A cysteine on a helix of the target, an anti-sigma factor antagonist, sat among nonpolar side chains with a partly charged loop alongside. The starting design, a 67-residue minibinder, covered this site.

Target sequence: MSQTMSGIDPRSTPHPTEHTVGETTVVELRGEIDIFTAPPLAARLDALTAALHPDLVLDLRSTAFIDCTGLGVLCRARNRTEARYGRLRLVTDSAGFRRILRAVGLAGVFELHSSLNEALAGTPAAVATG

Starting binder: DEEREFARMALRIALVVLEDQGDEEKAEFVRKALEELDGKSPQEIRELMRELLEKFGARAFRFRFNQ

Structure prediction before any mutation:
Amino acid sequence: MSQTMSGIDPRSTPHPTEHTVGETTVVELRGEIDIFTAPPLAARLDALTAALHPDLVLDLRSTAFIDCTGLGVLCRARNRTEARYGRLRLVTDSAGFRRILRAVGLAGVFELHSSLNEALAGTPAAVATG
Amino acid sequence: DEEREFARMALRIALVVLEDQGDEEKAEFVRKALEELDGKSPQEIRELMRELLEKFGARAFRFRFNQ
Repeated sequence: MSQTMSGIDPRSTPHPTEHTVGETTVVELRGEIDIFTAPPLAARLDALTAALHPDLVLDLRSTAFIDCTGLGVLCRARNRTEARYGRLRLVTDSAGFRRILRAVGLAGVFELHSSLNEALAGTPAAVATG
Repeated sequence: DEEREFARMALRIALVVLEDQGDEEKAEFVRKALEELDGKSPQEIRELMRELLEKFGARAFRFRFNQ
């Protein structure tokens, strides 16, 4: 599995893809989520969380790296979604990512699912009491 | 404030990354930096983070998925 590291590489291009499943917008995040890629991603997530009741899934299964700036982008999207009575879910099965979230004080902040199907089939039981 | 909280988050990410890599010498340095962080001025925090980036490289401050 050799990658061409010289010049521009499609794997290093951080263009997220989006699609809709029912009322949910799924954003697939690929490559690196860092200071270089964060501004356009944040702008797009701001747009997706501008109306009331945003319904988002951020799919991190194709994400290669995330740093503190990238976590900030996720936190901003979550805060905007919560302020607008929406739902934000992250998809990843990375135990290491769960450790990162715990280490930085974000345990329990994000609704995490190990697969896209689980995220889309998830019941609103936790939010039904509110 | 925000600068201290950003540094704290970056250091905590670095600690997880370095522990996962088995780099105990650098991990210990980061643990000590975290213990001392609240006693530092904003200028001292900026200097610490610059030093860490120079010595450890930017890769120490990013988490790699797929593990």

All structures and binding outcomes here came from computation, and none was measured in the laboratory.

The binder's first helix lay against the target's C68, L71, I100, A103 and V104, while its C-terminal loop formed backbone hydrogen bonds with the target's A64 and I66. Each trial was compared with the baseline, the best design up to that point.

## Trial 1: positions 9, 13 and 65

The binder's helix took M to W at position 9 and I to W at position 13, and its loop took F to I at position 65. Both helix residues had touched the target's C68 and L71, while the phenylalanine had rested on target L60, T63 through I66, and F97.

Predicted affinity fell sharply, and no reliable pose emerged. Two tryptophans may have overcrowded the helix face, though no single mutation could be blamed.

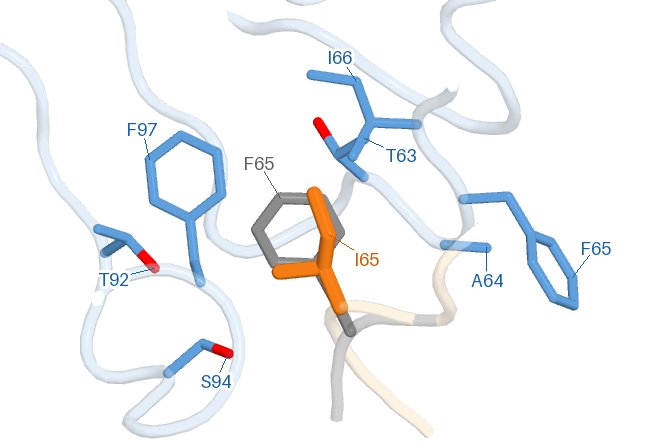
F to I at binder position 65 beside target T63, A64, F65, I66 and F97, with the old side chain gray, the new one orange and the target blue. Dashes in these pictures mark polar contacts in a single prediction; the discussion ignores those that don't recur across predictions.

## Trial 2: positions 10, 20 and 63

This trial combined A to F at position 10, D to E at position 20 and F to V at position 63. The binder's A10 had grazed target C68, D20 had formed a salt bridge with R99, and F63 had nestled against I66, G96, F97 and I100.

The variant was a much poorer predicted binder and could not be placed with confidence. Shrinking a well-packed ring was one plausible cause among the three.

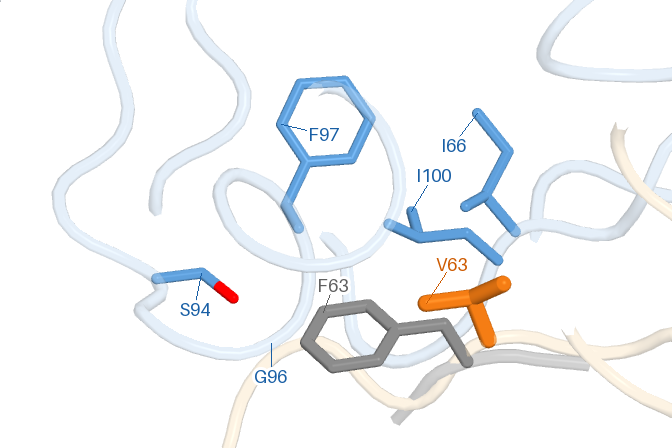
F to V at binder position 63, with target I66, G96, F97 and I100.

## Trial 3: position 61

The mutation was F to V at position 61, a loop residue that had only brushed the target's D67 and C68.

It was predicted to be very harmful. Valine kept a faint touch on D67, and so small a contact change did not explain the loss. The ring may have supported the shape of the binder's own loop.

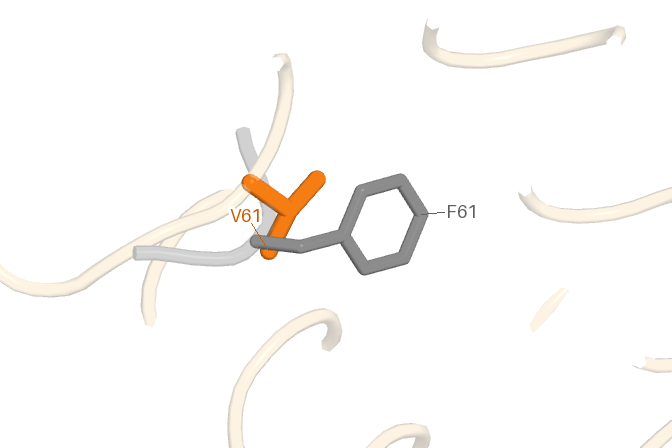
F to V at binder position 61, with no target residue near enough to draw.

## Trial 4: positions 10, 12 and 63

Here the mutations were A to N at position 10, R to W at position 12 and F to L at position 63. Alanine had been at the edge of target C68, arginine against A103 and V104, and phenylalanine among I66, G96, F97 and I100.

Predicted affinity dropped steeply. Yet asparagine packed against C68, and tryptophan and leucine kept their predecessors' partners, so the contacts offered no clear explanation.

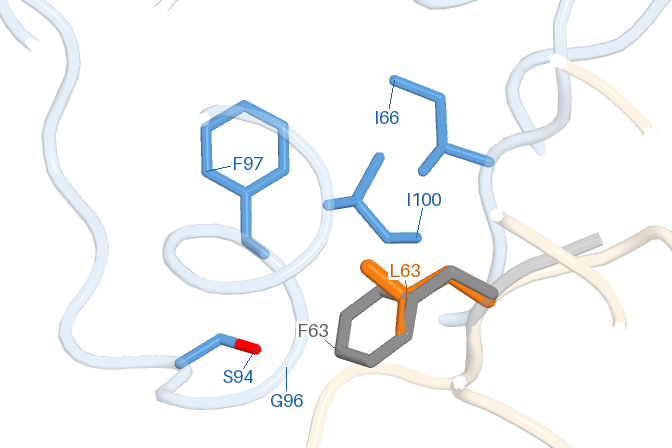
F to L at binder position 63, near target I66, G96, F97 and I100.

## Trial 5: position 5

Near the start of the binder's helix came E to I at position 5. The glutamate had made no lasting contact with the target.

The result was a better predicted binder and became the baseline. Isoleucine made no lasting contact either, so any benefit was presumably indirect, perhaps through the helix itself or the removal of a negative charge.

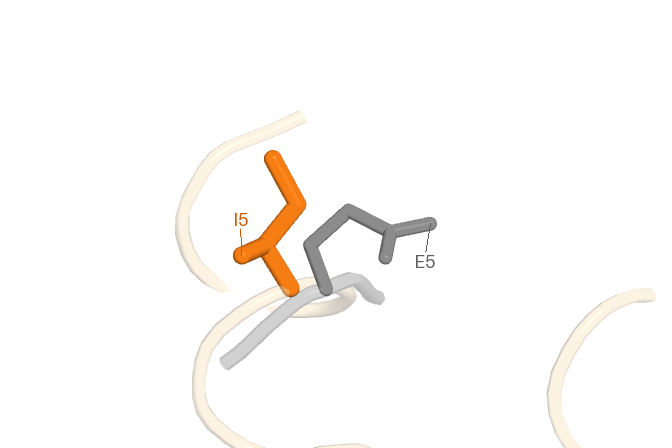
E to I at binder position 5, with no target residue close enough to show.

## Trial 6: position 6

The binder's F6 had leaned on the target's C68, and this trial made F to M at position 6.

Predicted affinity rose, and the mutation was carried forward. Methionine kept the C68 contact, and the binder's A10 now packed there too. A slimmer, flexible side chain may have let the helix settle closer to the cysteine.

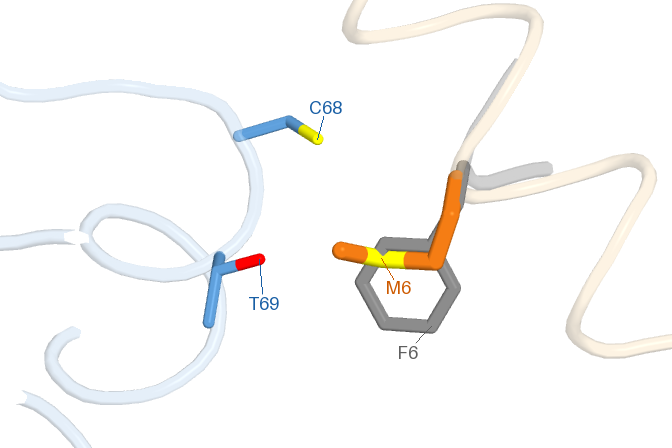
F to M at binder position 6, beside target C68 and T69.

## Trial 7: positions 9, 16 and 64

The mutations were M to I at position 9, V to W at position 16 and R to L at position 64. The old residues had touched, respectively, the target's C68, L71 and V104, its I100, and its F65.

Together they were predicted to be very harmful, and left no dependable pose. A branched residue at 9 or a bulky one at 16 could have unseated the helix, but neither was tested alone.

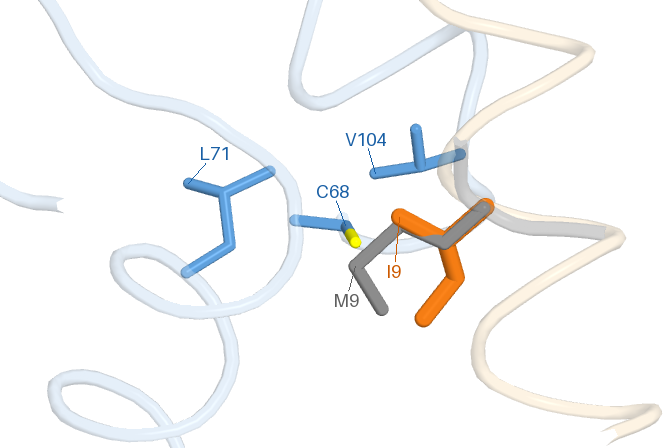
M to I at binder position 9, with the variant laid onto the earlier design's pose near target C68, L71 and V104.

## Trial 8: positions 12, 16 and 63

This variant carried R to W at position 12, V to E at position 16 and F to V at position 63. Arginine had met target A103 and V104, valine had met I100, and phenylalanine had spanned I66, G96, F97 and I100.

It was a far poorer predicted binder. The binder's E16 gained a salt bridge with target R99, but W12 lost A103 and V63 lost G96 and F97. The new charge pair may have been too little to offset weaker nonpolar packing.

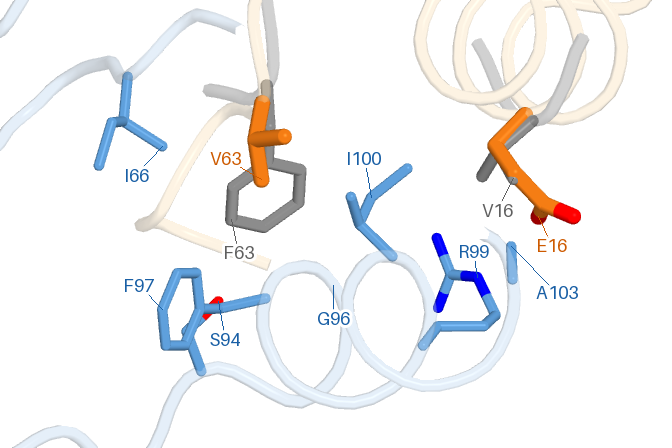
F to V at binder position 63 and V to E at position 16, with target I66, F97, R99, I100 and A103.

## Trial 9: positions 10, 58 and 65

The trial joined A to G at position 10, A to R at position 58 and F to I at position 65. The binder's A10 had packed against target C68, A58 had no steady partner, and its F65 had covered target L60, T63 through I66, and F97.

Predicted affinity rose, and all three mutations entered the baseline. The binder's R58 formed salt bridges with target E32 and D34 and lay against F36. Its I65 kept T63, F97 and the backbone bond to A64, adding one to S94, while its N66 hydrogen-bonded to the backbone of target L60 and T63.

Some packing loosened: G10 and M9 eased off target C68, and the binder's F63 lost side-chain contact with I66 and F97. Arginine suited the acidic patch, and the smaller isoleucine may have let the tail reseat, but their contributions were not separated.

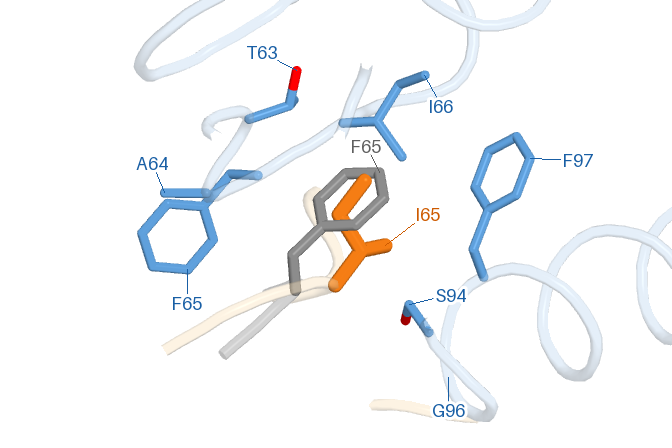
F to I at binder position 65, among target T63, A64, I66, S94 and F97.

## Trial 10: position 20

D to Y at position 20 replaced the helix aspartate that had paired with the target's R99.

The substitution was predicted to be very harmful. Tyrosine found no steady partner, which suggested that the lost salt bridge had been an important anchor.

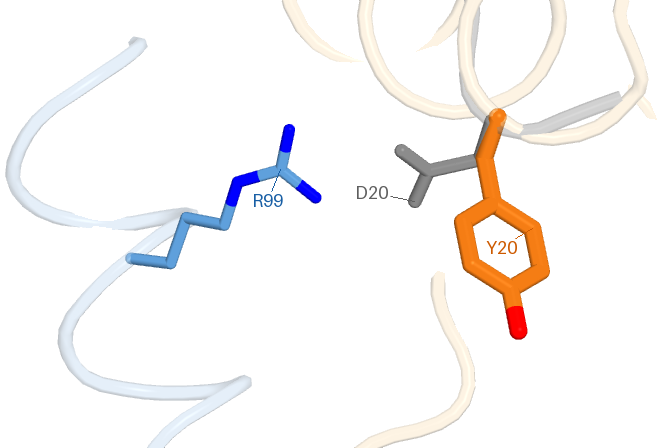
D to Y at binder position 20, with target R99.

## Trial 11: position 65

The binder's I65 had packed against the target's T63 and F97 before the mutation of I to R at position 65.

Predicted affinity fell a long way. Arginine hydrogen-bonded to the backbone of target R61 but left F97. The binder's N66 lost its backbone partners, and its R58 lost target F36. Although M9 and F63 regained some packing, a long, charged side chain seemed ill suited to this nonpolar spot.

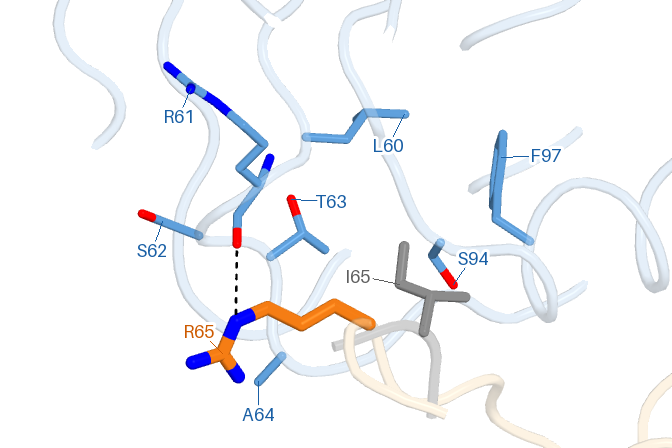
I to R at binder position 65, near target R61, T63, A64 and F97.

## Trial 12: position 12

The mutation was R to N at position 12, where the binder's arginine had rested on target V104.

It was predicted to be harmless but brought no gain, so the baseline stood. Asparagine only skimmed A103 and V104, implying that the arginine's packing had contributed little.

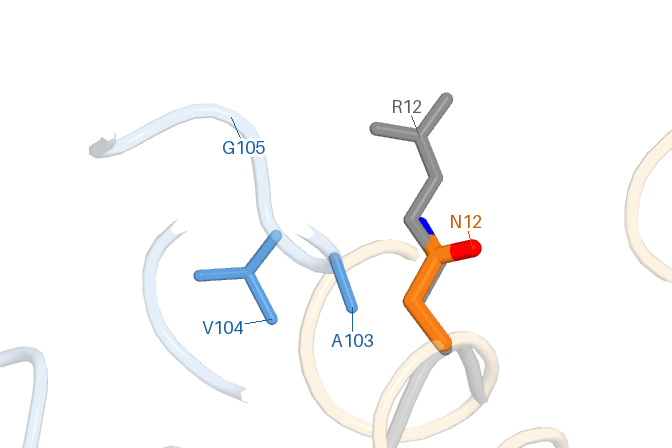
R to N at binder position 12, beside target A103, V104 and G105.

## Trial 13: positions 9, 61 and 62

This trial made M to F at position 9, F to Y at position 61 and R to Q at position 62. Methionine had touched target L71 and V104, phenylalanine had grazed I66 through C68, and arginine had paired with E32 while lying on the target's F65.

The combination gave a much poorer predicted binder. The binder's F9 reached C68 and L106 but lost L71, Y61 stayed peripheral, and Q62 traded the salt bridge for a hydrogen bond to D34. Losing either the charge pair or L71 could have mattered.

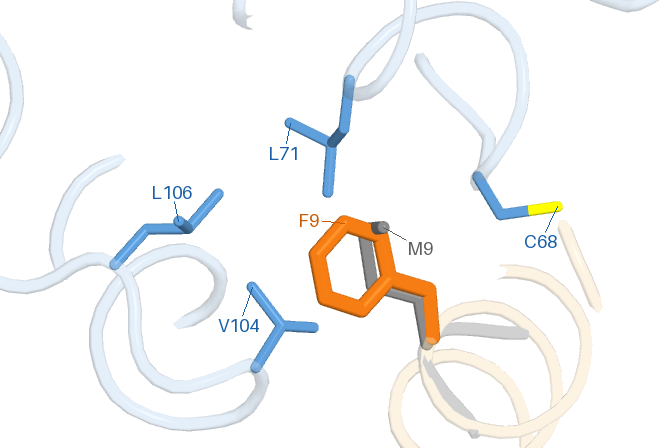
M to F at binder position 9, with target C68, L71, V104 and L106.

## Trial 14: position 63

F to Y at position 63 added a hydroxyl to the ring that lay against the target's G96 and I100.

Predicted affinity was essentially unchanged, and the baseline kept phenylalanine. Tyrosine preserved the packing and the backbone bond to I66, and added a hydrogen bond to R99. That bond may only have repaid the cost of stripping water from the polar groups.

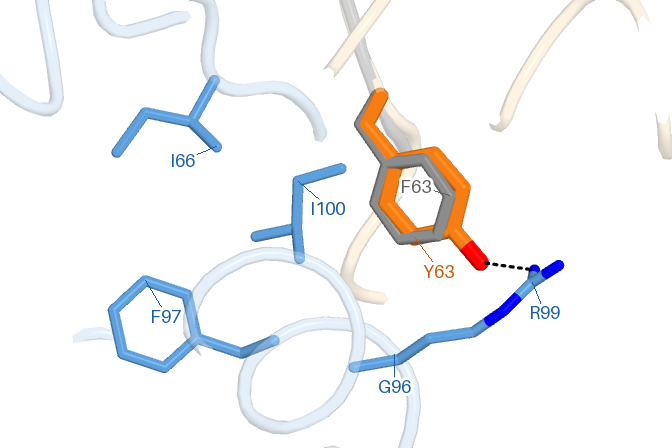
F to Y at binder position 63, near target I66, G96, R99 and I100.

## Trial 15: positions 13, 61 and 63

The mutations were I to P at position 13, F to L at position 61 and F to T at position 63. The binder's I13 had contacted target D67, C68 and I100, F61 had skirted I66 through C68, and F63 had covered G96 and I100.

Predicted affinity plunged, with no trustworthy pose. Proline probably disrupted the helix, though the loop also lost two aromatic rings.

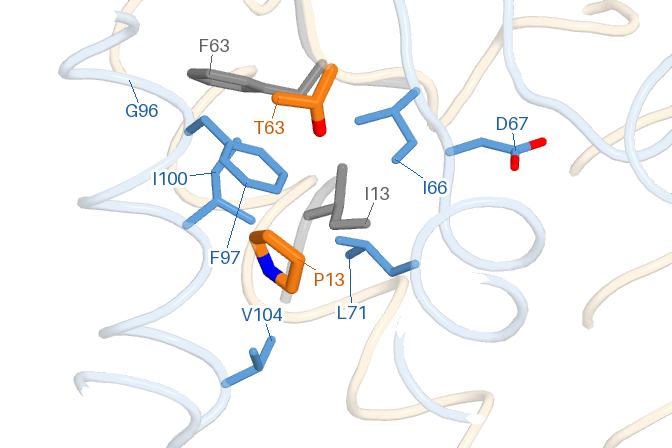
F to T at binder position 63 and I to P at position 13, with target I66, D67, L71, F97 and I100.

## Trial 16: positions 61, 65 and 66

The loop took F to G at position 61, I to V at position 65 and N to Y at position 66. Phenylalanine had lightly touched target I66 through C68, isoleucine had packed on T63 and F97, and asparagine had bonded to the L60 and T63 backbone.

The set was predicted to be very harmful. Valine touched more target residues, and tyrosine shifted to R61, D93 and S94, giving up the asparagine's bonds. Given trial 3, removing the binder's F61 ring was a likely contributor.

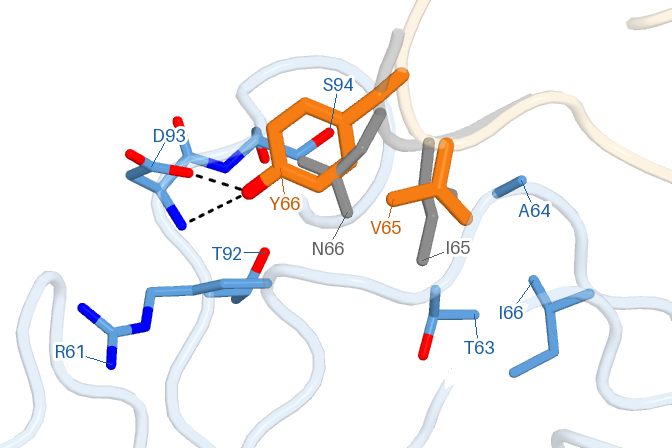
I to V at binder position 65 and N to Y at position 66, with target R61, T63, A64, D93 and S94.

## Trial 17: position 9

M to Q at position 9 altered the helix residue that had packed against the target's L71 and V104.

The variant was a far poorer predicted binder. Glutamine lost L71 and only brushed C68 and V104. Although similar in length to methionine, its polar amide probably fitted this greasy patch badly.

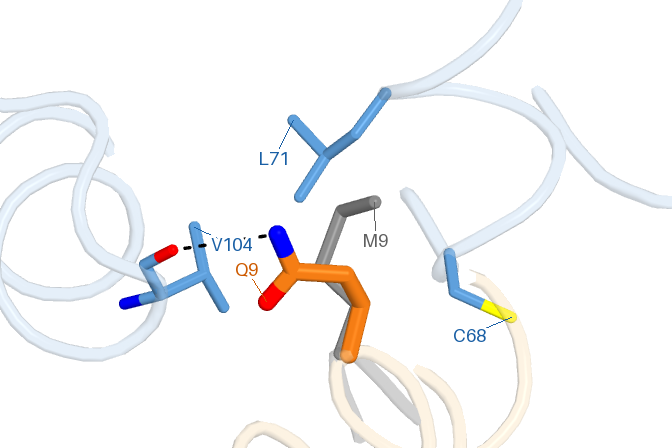
M to Q at binder position 9, beside target C68, L71 and V104.

## The resulting design

The best design came from trial 9, a far better predicted binder than the start, with a confidently modelled interface. It carried E to I at position 5, F to M at position 6, A to G at position 10, A to R at position 58 and F to I at position 65.

Final binder: DEERIMARMGLRIALVVLEDQGDEEKAEFVRKALEELDGKSPQEIRELMRELLEKFGRRAFRFRINQ

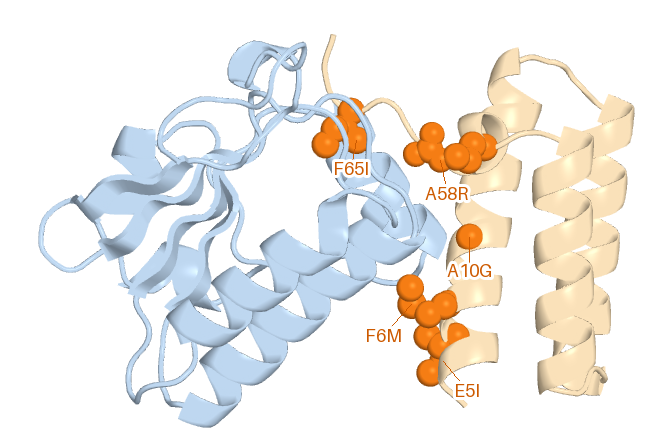
The final complex, with the target pale blue, the binder pale orange and the side chains that differ from the start as orange spheres.

## What the target wanted

Along the binder's helix, the predictions favored moderately sized nonpolar side chains: M6 against target C68, M9 against L71 and V104, and I13 and V16 against I100. Isoleucine at position 5 helped without a steady contact, and position 12 tolerated asparagine.

At the edges, they favored complementary charges, with the binder's D20 facing target R99 and its R58 and R62 facing the acidic patch of E32 and D34. Only D20 was tested alone.

In the binder's loop, the predictions favored phenylalanine at 61 despite its faint contacts, phenylalanine or tyrosine at 63, and a nonpolar residue such as isoleucine at 65 beside target F97. The backbone bonds to target A64 and I66 persisted in the final design, joined by those from the binder's N66.

The clearest things to avoid were glutamine at 9, tyrosine at 20, valine at 61 and arginine at 65, each predicted to be very harmful alone. Tryptophan or proline on the helix face and smaller residues at 63 also fared badly, though only in combination with other mutations.